Q: The target is a LOB domain-containing protein from fabids, possibly just one domain of it: MSSGRCAACKYLRRKCPSDCIFSPYFPSNNPQRFAYVHKIYGANNVGKILKQVPVYLRTEAANSMHFEAQCRMEDKIVIS

The starting nanobody, numbered sequentially along its chain, is: QVQLQESGGGLVQAGGSLRLSCTASGRTDSIKAMGWFRQAPGKEREFVATVSFIIDRTDYADSVKGRFTISRDNAKNTVYLQMNSLKPEDTAVYYCAAGPIIVRRPSYGVPYWGQGTQVTVSS

Here is the predicted structure of the unmutated complex.
């Protein structure tokens, strides 16, 4: 069901354009996914990476960034 | 189809240096990052270093910071790993990795790996 803004645009408190680079990869039903990726990479870097990766590989790139961000958060908890 | 060719491995005494290189060839339009991992016998493959060609950002495992330097050749899809102050615990097979992104824990979808080059550090 459509909710208007993707998770990235909701997090960044902005309008979600029709050609939003984040929208296909950060759906509104998983806000934690973007929150993790934003903390580790930053929204600007995520956008740059997605735009320059070939379209057919963007889902895998987003999934890789998400998994990496989760792992870094887990390592941080375990260490401290 | 991407082929990765590593070179520069060998035997070196503790405290010594080696320089690894890796060149990507074939259909390289998807290669936006390259990096190095290593695997010692009986251990899991572990992250060593990576460089993103998109944001020009390097990242290193804590165990190699200050001793190893990753760099790239802007004219080619080639990366280097300069390894200084080598220790016996650095002994491993070193694998080049390349893809749209390289992360510290490649669990899924790291698309290309080299065959590896042996680095042996004797005490």
């Amino acid at each position: 069901m459509s909710s208007g803004r993707c998770a990235a645009c909701k997090y960044l408190r902005r309008k979600c354009p029709s050609d939003c680079i984040f929208s296909p990869y950060f759906p509104s039903n998983n806000p934690q996914r973007f929150a993790y990726v934003h903390k580790i990479y930053g929204a600007n870097n995520v956008g740059k990476i997605l735009k320059q990766v070939p379209v057919y590989l963007r889902t895998e790139a987003a999934n890789s960034m998400h998994f990496e961000a989760q792992c870094r958060m887990e390592d941080k908890i375990v260490i401290s | 189809q991407v082929q990765l060719q590593e070179s520069g491995g060998g035997l070196v005494q503790a405290g010594g240096s080696l320089r690894l290189s890796c060149t990507a060839s074939g259909r390289t339009d998807s290669i936006k990052a390259m990096g190095w991992f290593r695997q010692a016998p009986g251990k899991e493959r572990e992250f060593v270093a990576t460089v993103s060609f998109i944001i020009d950002r390097t990242d290193y495992a804590d165990s190699v910071k200050g001793r190893f330097t990753i760099s790239r050749d802007n004219a080619k899809n080639t990366v280097y790993l300069q390894m200084n102050s080598l220790k016996p615990e650095d002994t491993a097979v070193y694998y080049c990795a390349a893809g749209p992104i390289i992360v510290r824990r490649p669990s899924y979808g790291v698309p290309y790996w080299g065959q590896g080059t042996q680095v042996t550090v004797s005490s």

A: Every structure and outcome here is computed, and none has been confirmed by experiment.

Q: In the binder's CDR3, Arg105 packs on target Cys71 and forms a salt bridge with Asp75, while Gly109 grazes Glu60. Do the replacements R105I and G109K raise, lower or preserve binding?

A: They lower predicted binding, leaving the starting design as the current lead. No reliable pose emerges, but isoleucine cannot form a salt bridge, which may contribute.

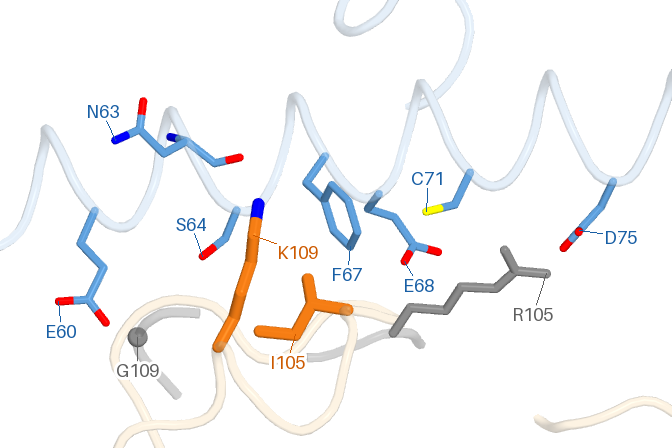
R105I and G109K, overlaid on the earlier pose near target Glu60, Cys71 and Asp75, with old side chains gray, new ones orange and target residues blue. In every panel, a dashed line is a polar contact in that particular model; some don't hold up in repeat predictions, and the text doesn't count them.

Q: Binder Lys32, in CDR1, brushes target Gln52, Val53 and Pro54. Binder Arg104 makes a backbone hydrogen bond to target Glu68, near the like-charged Arg72. What would you expect from K32R with R104K?

A: Predicted binding weakens. Both replacements conserve charge, and without a dependable pose the cause is unclear.

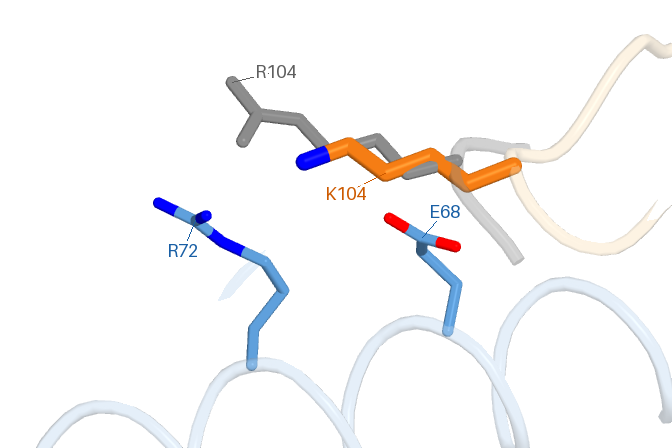
R104K with target Glu68 and Arg72.

Q: Binder Phe53, in CDR2, has no steady target contact. If the current lead acquires F53W, plus K32L at the lightly touching Lys32, which way does binding move?

A: Downward, in the prediction. The variant's placement is uncertain, so neither replacement can be singled out.

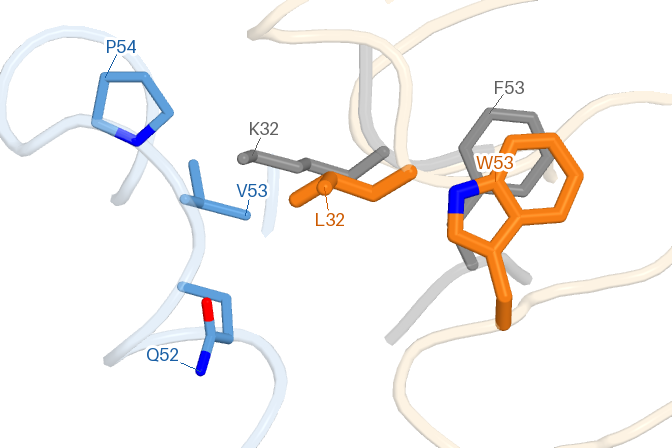
K32L and F53W with target Gln52, Val53 and Pro54.

Q: Binder Asp29, in CDR1, just reaches target Pro54, and binder Arg104 lies against target Glu68. Would D29P with R104L destabilise the complex?

A: Yes, the prediction suggests so, though it gives no trustworthy pose. Proline might distort CDR1, or leucine might suit its charged surroundings poorly.

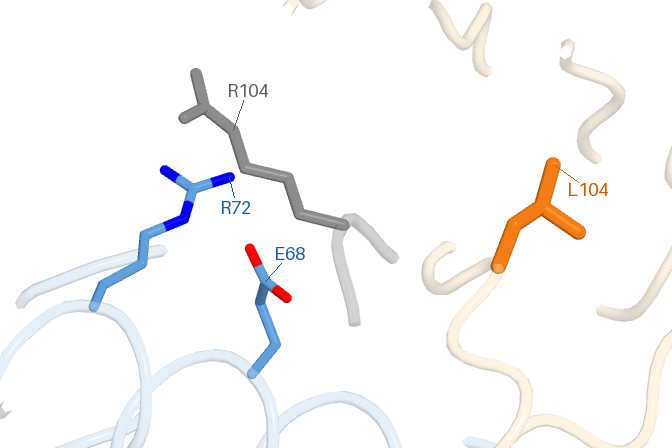
R104L, overlaid on the earlier pose, with target Glu68 and Arg72.

Q: Binder Asp59, in CDR2, forms a salt bridge with target Arg72, while binder Ser107 and Gly109 skim target Phe67 and Glu60. Do D59I, S107Y and G109K raise, lower or preserve binding?

A: They lower predicted binding sharply. The pose is unresolved, but removing the charge partner of target Arg72 is a plausible cost.

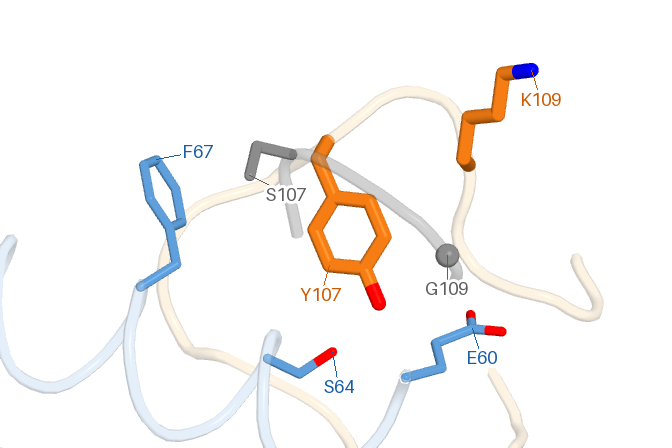
S107Y and G109K, overlaid on the earlier pose, with target Glu60, Ser64 and Phe67.

Q: Binder Arg105 pairs with target Asp75, and Pro111, also in CDR3, makes no steady contact. What should R105I with P111H do?

A: Predicted binding weakens greatly, with no settled pose. Both variants containing R105I fare badly, which casts suspicion on the missing salt bridge without isolating it.

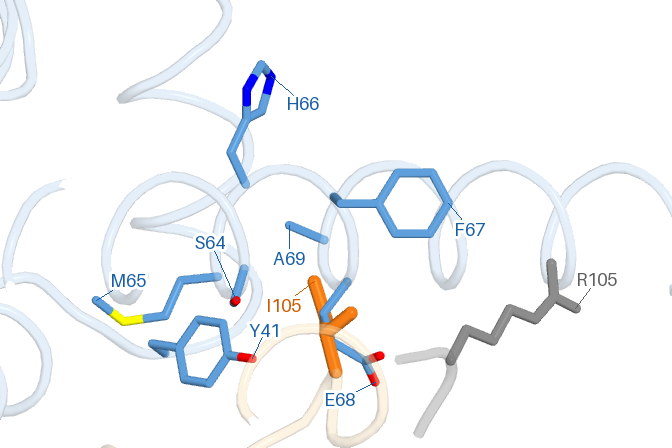
R105I, overlaid on the earlier pose, with target Tyr41 and Ser64 through Ala69.

Q: Binder Pro100, in CDR3, packs on target Val53 and Leu57. Where does binding go with P100A, plus K32L near target Pro54 and R104Y at the Glu68 contact?

A: Downward, as modelled, so the starting design remains the current lead. There is no firm pose to explain why.

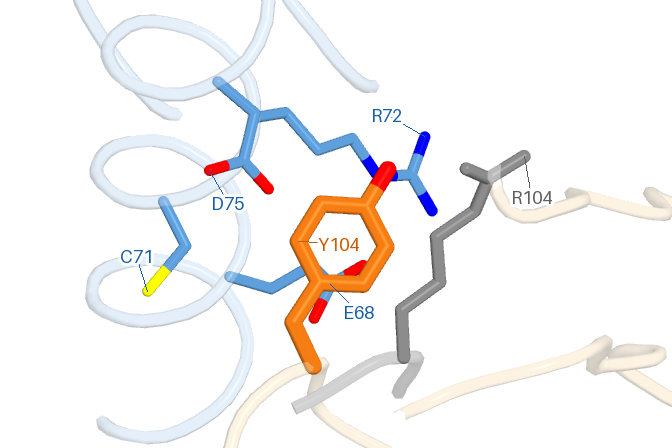
R104Y with target Glu68, Cys71, Arg72 and Asp75.

Q: Binder Lys32 and Pro100 both sit by target Val53. Would K32F with P100A destabilise the complex?

A: No, it is predicted to be more stable, and this becomes the current lead. Binder Phe32 packs on target Val53 and Pro54. Ala100 has no steady contact, but neighbouring Ile101 gains target Ile49 and Ser64. An aromatic ring plausibly covers the nonpolar patch better than lysine, though alanine may also help the loop settle.

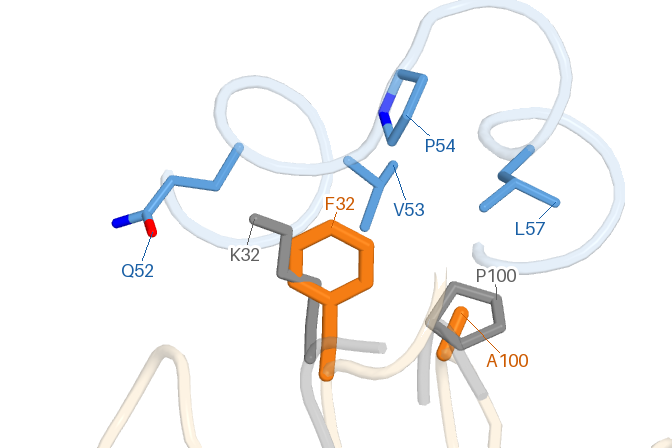
K32F and P100A with target Gln52, Val53, Pro54 and Leu57.

Q: Binder Ser52, in CDR2, lacks steady contacts, Ile101 packs on target Ile49, Ala61, Ser64 and Met65, and Gly109 grazes target Glu60. Do S52L, I101M and G109R raise, lower or preserve binding?

A: They raise predicted binding, and all are carried forward. Binder Leu52 brushes target Tyr41, Met101 keeps the old contacts except Ile49, and Arg109 touches nothing steadily. Binder Ala100 now meets target Leu57. Flexible methionine may fit this largely nonpolar helical surface well, but the contacts do not clearly explain the gain.

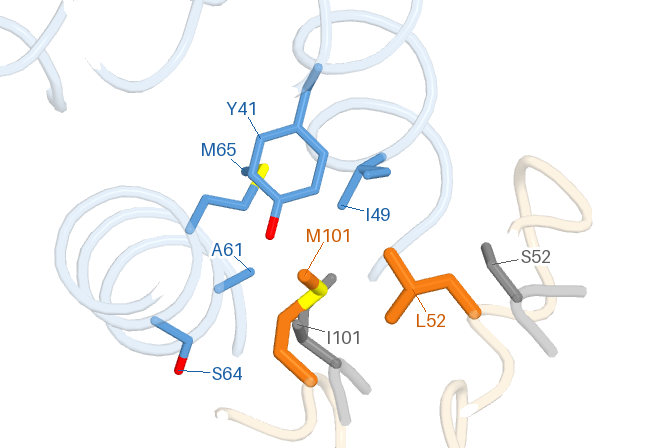
I101M and S52L with target Tyr41, Ile49, Ala61, Ser64 and Met65.

Q: Binder Arg104 now forms a salt bridge with target Glu68 while pressing against Arg72, and binder Pro111 skims target Glu60. What would you expect from R104E with P111A?

A: Predicted binding strengthens, making this the current lead. Binder Glu104 keeps the backbone hydrogen bond to target Glu68 despite their like charges, and Ala111 has no steady contact. Binder Arg105 gains a salt bridge and backbone hydrogen bond to Glu68, and Met101 reaches target Ile49, although some packing on target Ser64 and Phe67 goes. Less positive charge beside target Arg72 may help, but the replacements are not separated.

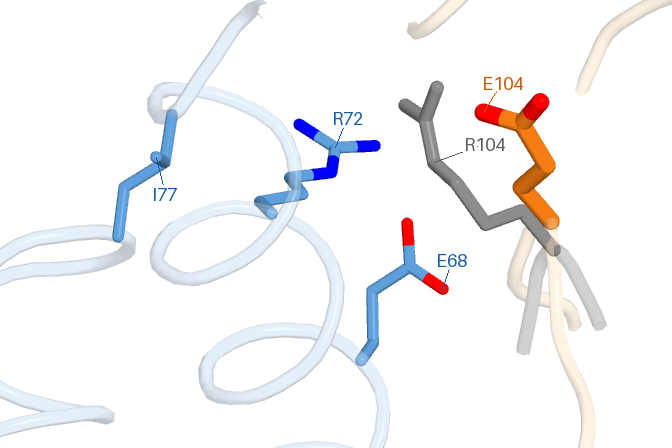
R104E with target Glu68, Arg72 and Ile77.

Q: Binder Ser30, in CDR1, brushes target Tyr56 and Leu57, Phe32 covers target Val53 and Pro54, and Glu104 hydrogen-bonds to target Glu68. Which way do S30R, F32L and E104I move binding?

A: Steeply downward in the prediction, with no reliable pose. Losing the ring at 32 or adding a hydrophobic side chain among charges at 104 could each contribute.

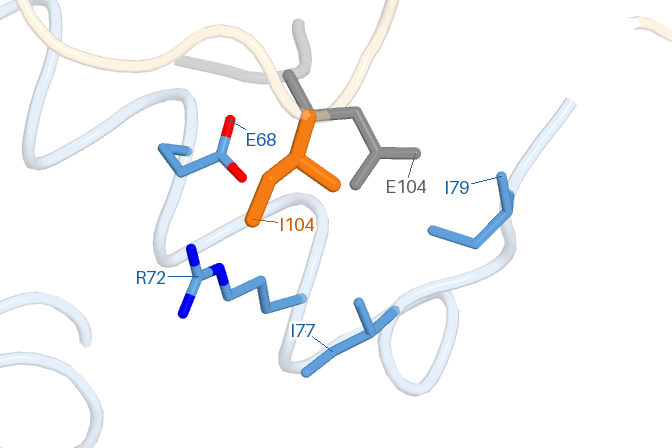
E104I with target Glu68, Arg72, Ile77 and Ile79.

Q: Binder Phe32 rests on target Val53 and Pro54, Val103 on target Glu68, and Arg105 bridges target Glu68 and Asp75. Would F32E, V103K and R105K destabilise the complex?

A: Yes, severely, according to the prediction, and the pose is uncertain. Glutamate probably suits the nonpolar patch poorly, and lysine may not span both acids as arginine does.

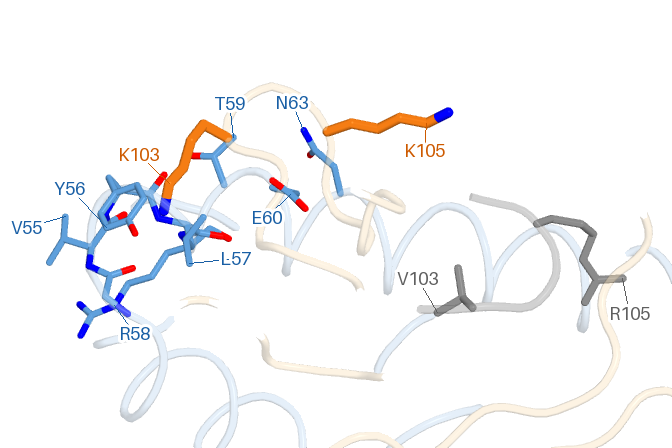
R105K and V103K, overlaid on the earlier pose, with target Pro54 through Glu60 and Asn63.

Q: Binder Ser30 lightly touches target Tyr56 and Leu57, and Tyr108, in CDR3, packs on target Glu60. Do S30I and Y108N raise, lower or preserve binding?

A: They lower predicted binding. Binder Ile30 only grazes Tyr56, and Asn108 loses steady contact. Binder Phe32 and Val110 gain packing, but Ser107 leaves target Phe67 and Arg105 loses its backbone hydrogen bond to target Glu68, suggesting a looser CDR3.

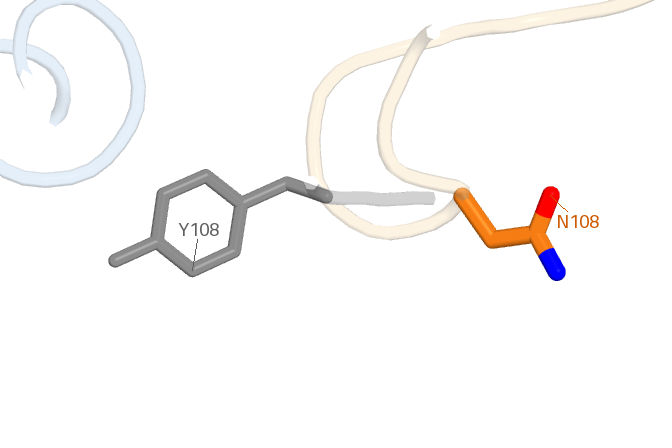
Y108N, with the old binder overlaid on the new pose and no target residue close enough to draw.

Q: Binder Ser107 packs on target Phe67. What should S107Y do together with S30V near target Tyr56 and Y108N at the Glu60 contact?

A: Predicted binding stays about the same, so the current lead stands. Binder Val30 and Asn108 only brush the target, while Tyr107 packs on target Asn63 and Phe67. The new ring may offset the one removed next door.

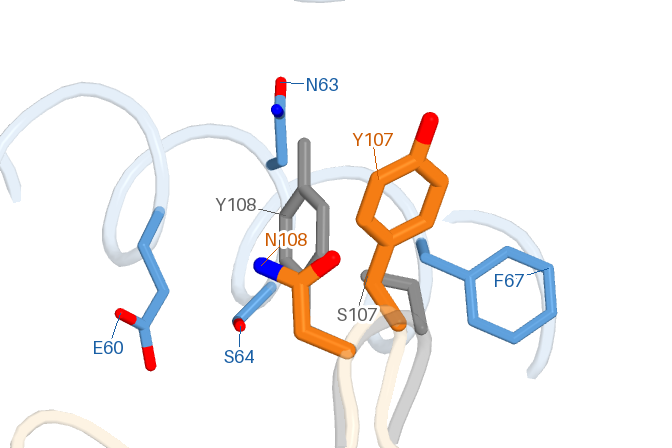
S107Y and Y108N with target Glu60, Asn63, Ser64 and Phe67.

Q: Binder Val103 packs on target Glu68, and Arg105 lies on target Phe67 and Cys71 while bridging Glu68 and Asp75. Where does binding go with V103L and R105I?

A: Far downward, as modelled. Binder Leu103 adds target Ser64, and Ile105 keeps the packing and backbone hydrogen bond but loses the salt bridges. Packing apparently cannot substitute for charge pairing here.

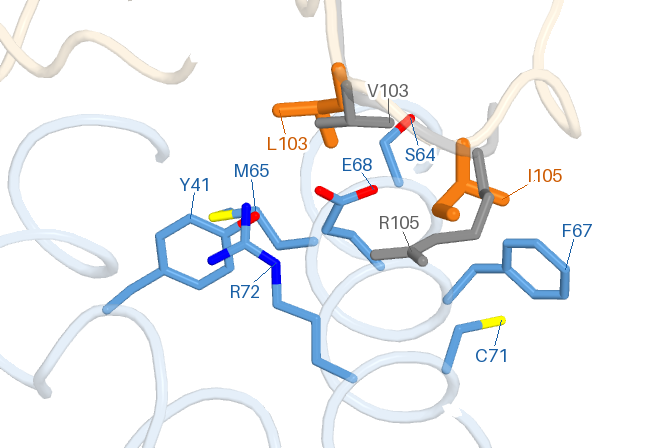
R105I and V103L with target Ser64, Phe67, Glu68 and Cys71.

Q: Binder Ile55, in CDR2, packs on target Asn45, Lys48 and Ile49, and Arg105 pairs with target Glu68 and Asp75. Would I55L with R105S destabilise the complex?

A: Yes, the predicted loss is large. Binder Leu55 keeps the same contacts, whereas Ser105 merely brushes target Phe67 and Glu68. Binder Val103 and Glu104 gain packing, while Ser107 and Tyr108 lose theirs. The short, uncharged serine is the likelier cause.

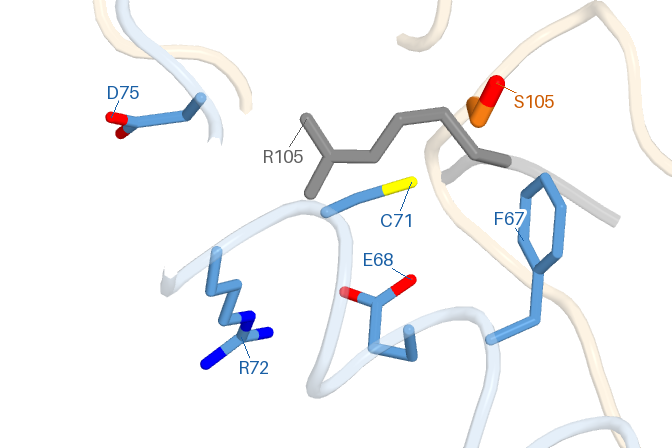
R105S with target Phe67, Glu68, Cys71, Arg72 and Asp75.

Q: Which design is best overall?

A: The one carrying K32F, S52L, P100A, I101M, R104E, G109R and P111A. It has a confidently modelled interface and is predicted to bind far better than the start: QVQLQESGGGLVQAGGSLRLSCTASGRTDSIFAMGWFRQAPGKEREFVATVLFIIDRTDYADSVKGRFTISRDNAKNTVYLQMNSLKPEDTAVYYCAAGAMIVERPSYRVAYWGQGTQVTVSS

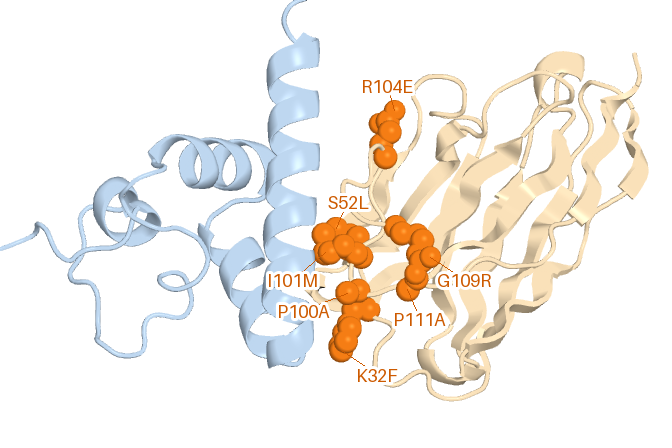
The final complex, with the target pale blue, the binder pale orange and side chains that differ from the start as orange spheres.

Q: What does this target want from a binder?

A: The predictions favor nonpolar packing alongside well-placed charges. On the nonpolar side, binder Phe32 covers target Val53 and Pro54, Ala100 meets Leu57, and Met101 sits on Ile49, Ala61 and Ser64. Binder Ile54 and Ile55 pack around target Lys48 and Ile49.

For charge pairing, they favor binder Arg105 between target Glu68 and Asp75, and binder Asp59 opposite target Arg72. Binder Glu104 adds a backbone hydrogen bond, and a ring at 107 or 108 appears useful against the helix bearing target Glu60 and Phe67.

They argue most consistently against replacing Arg105, and more tentatively against removing Asp59, using leucine or a charged residue at 32, or placing a hydrophobic residue at 104. Every variant combines replacements, so each preference for a single position remains an inference.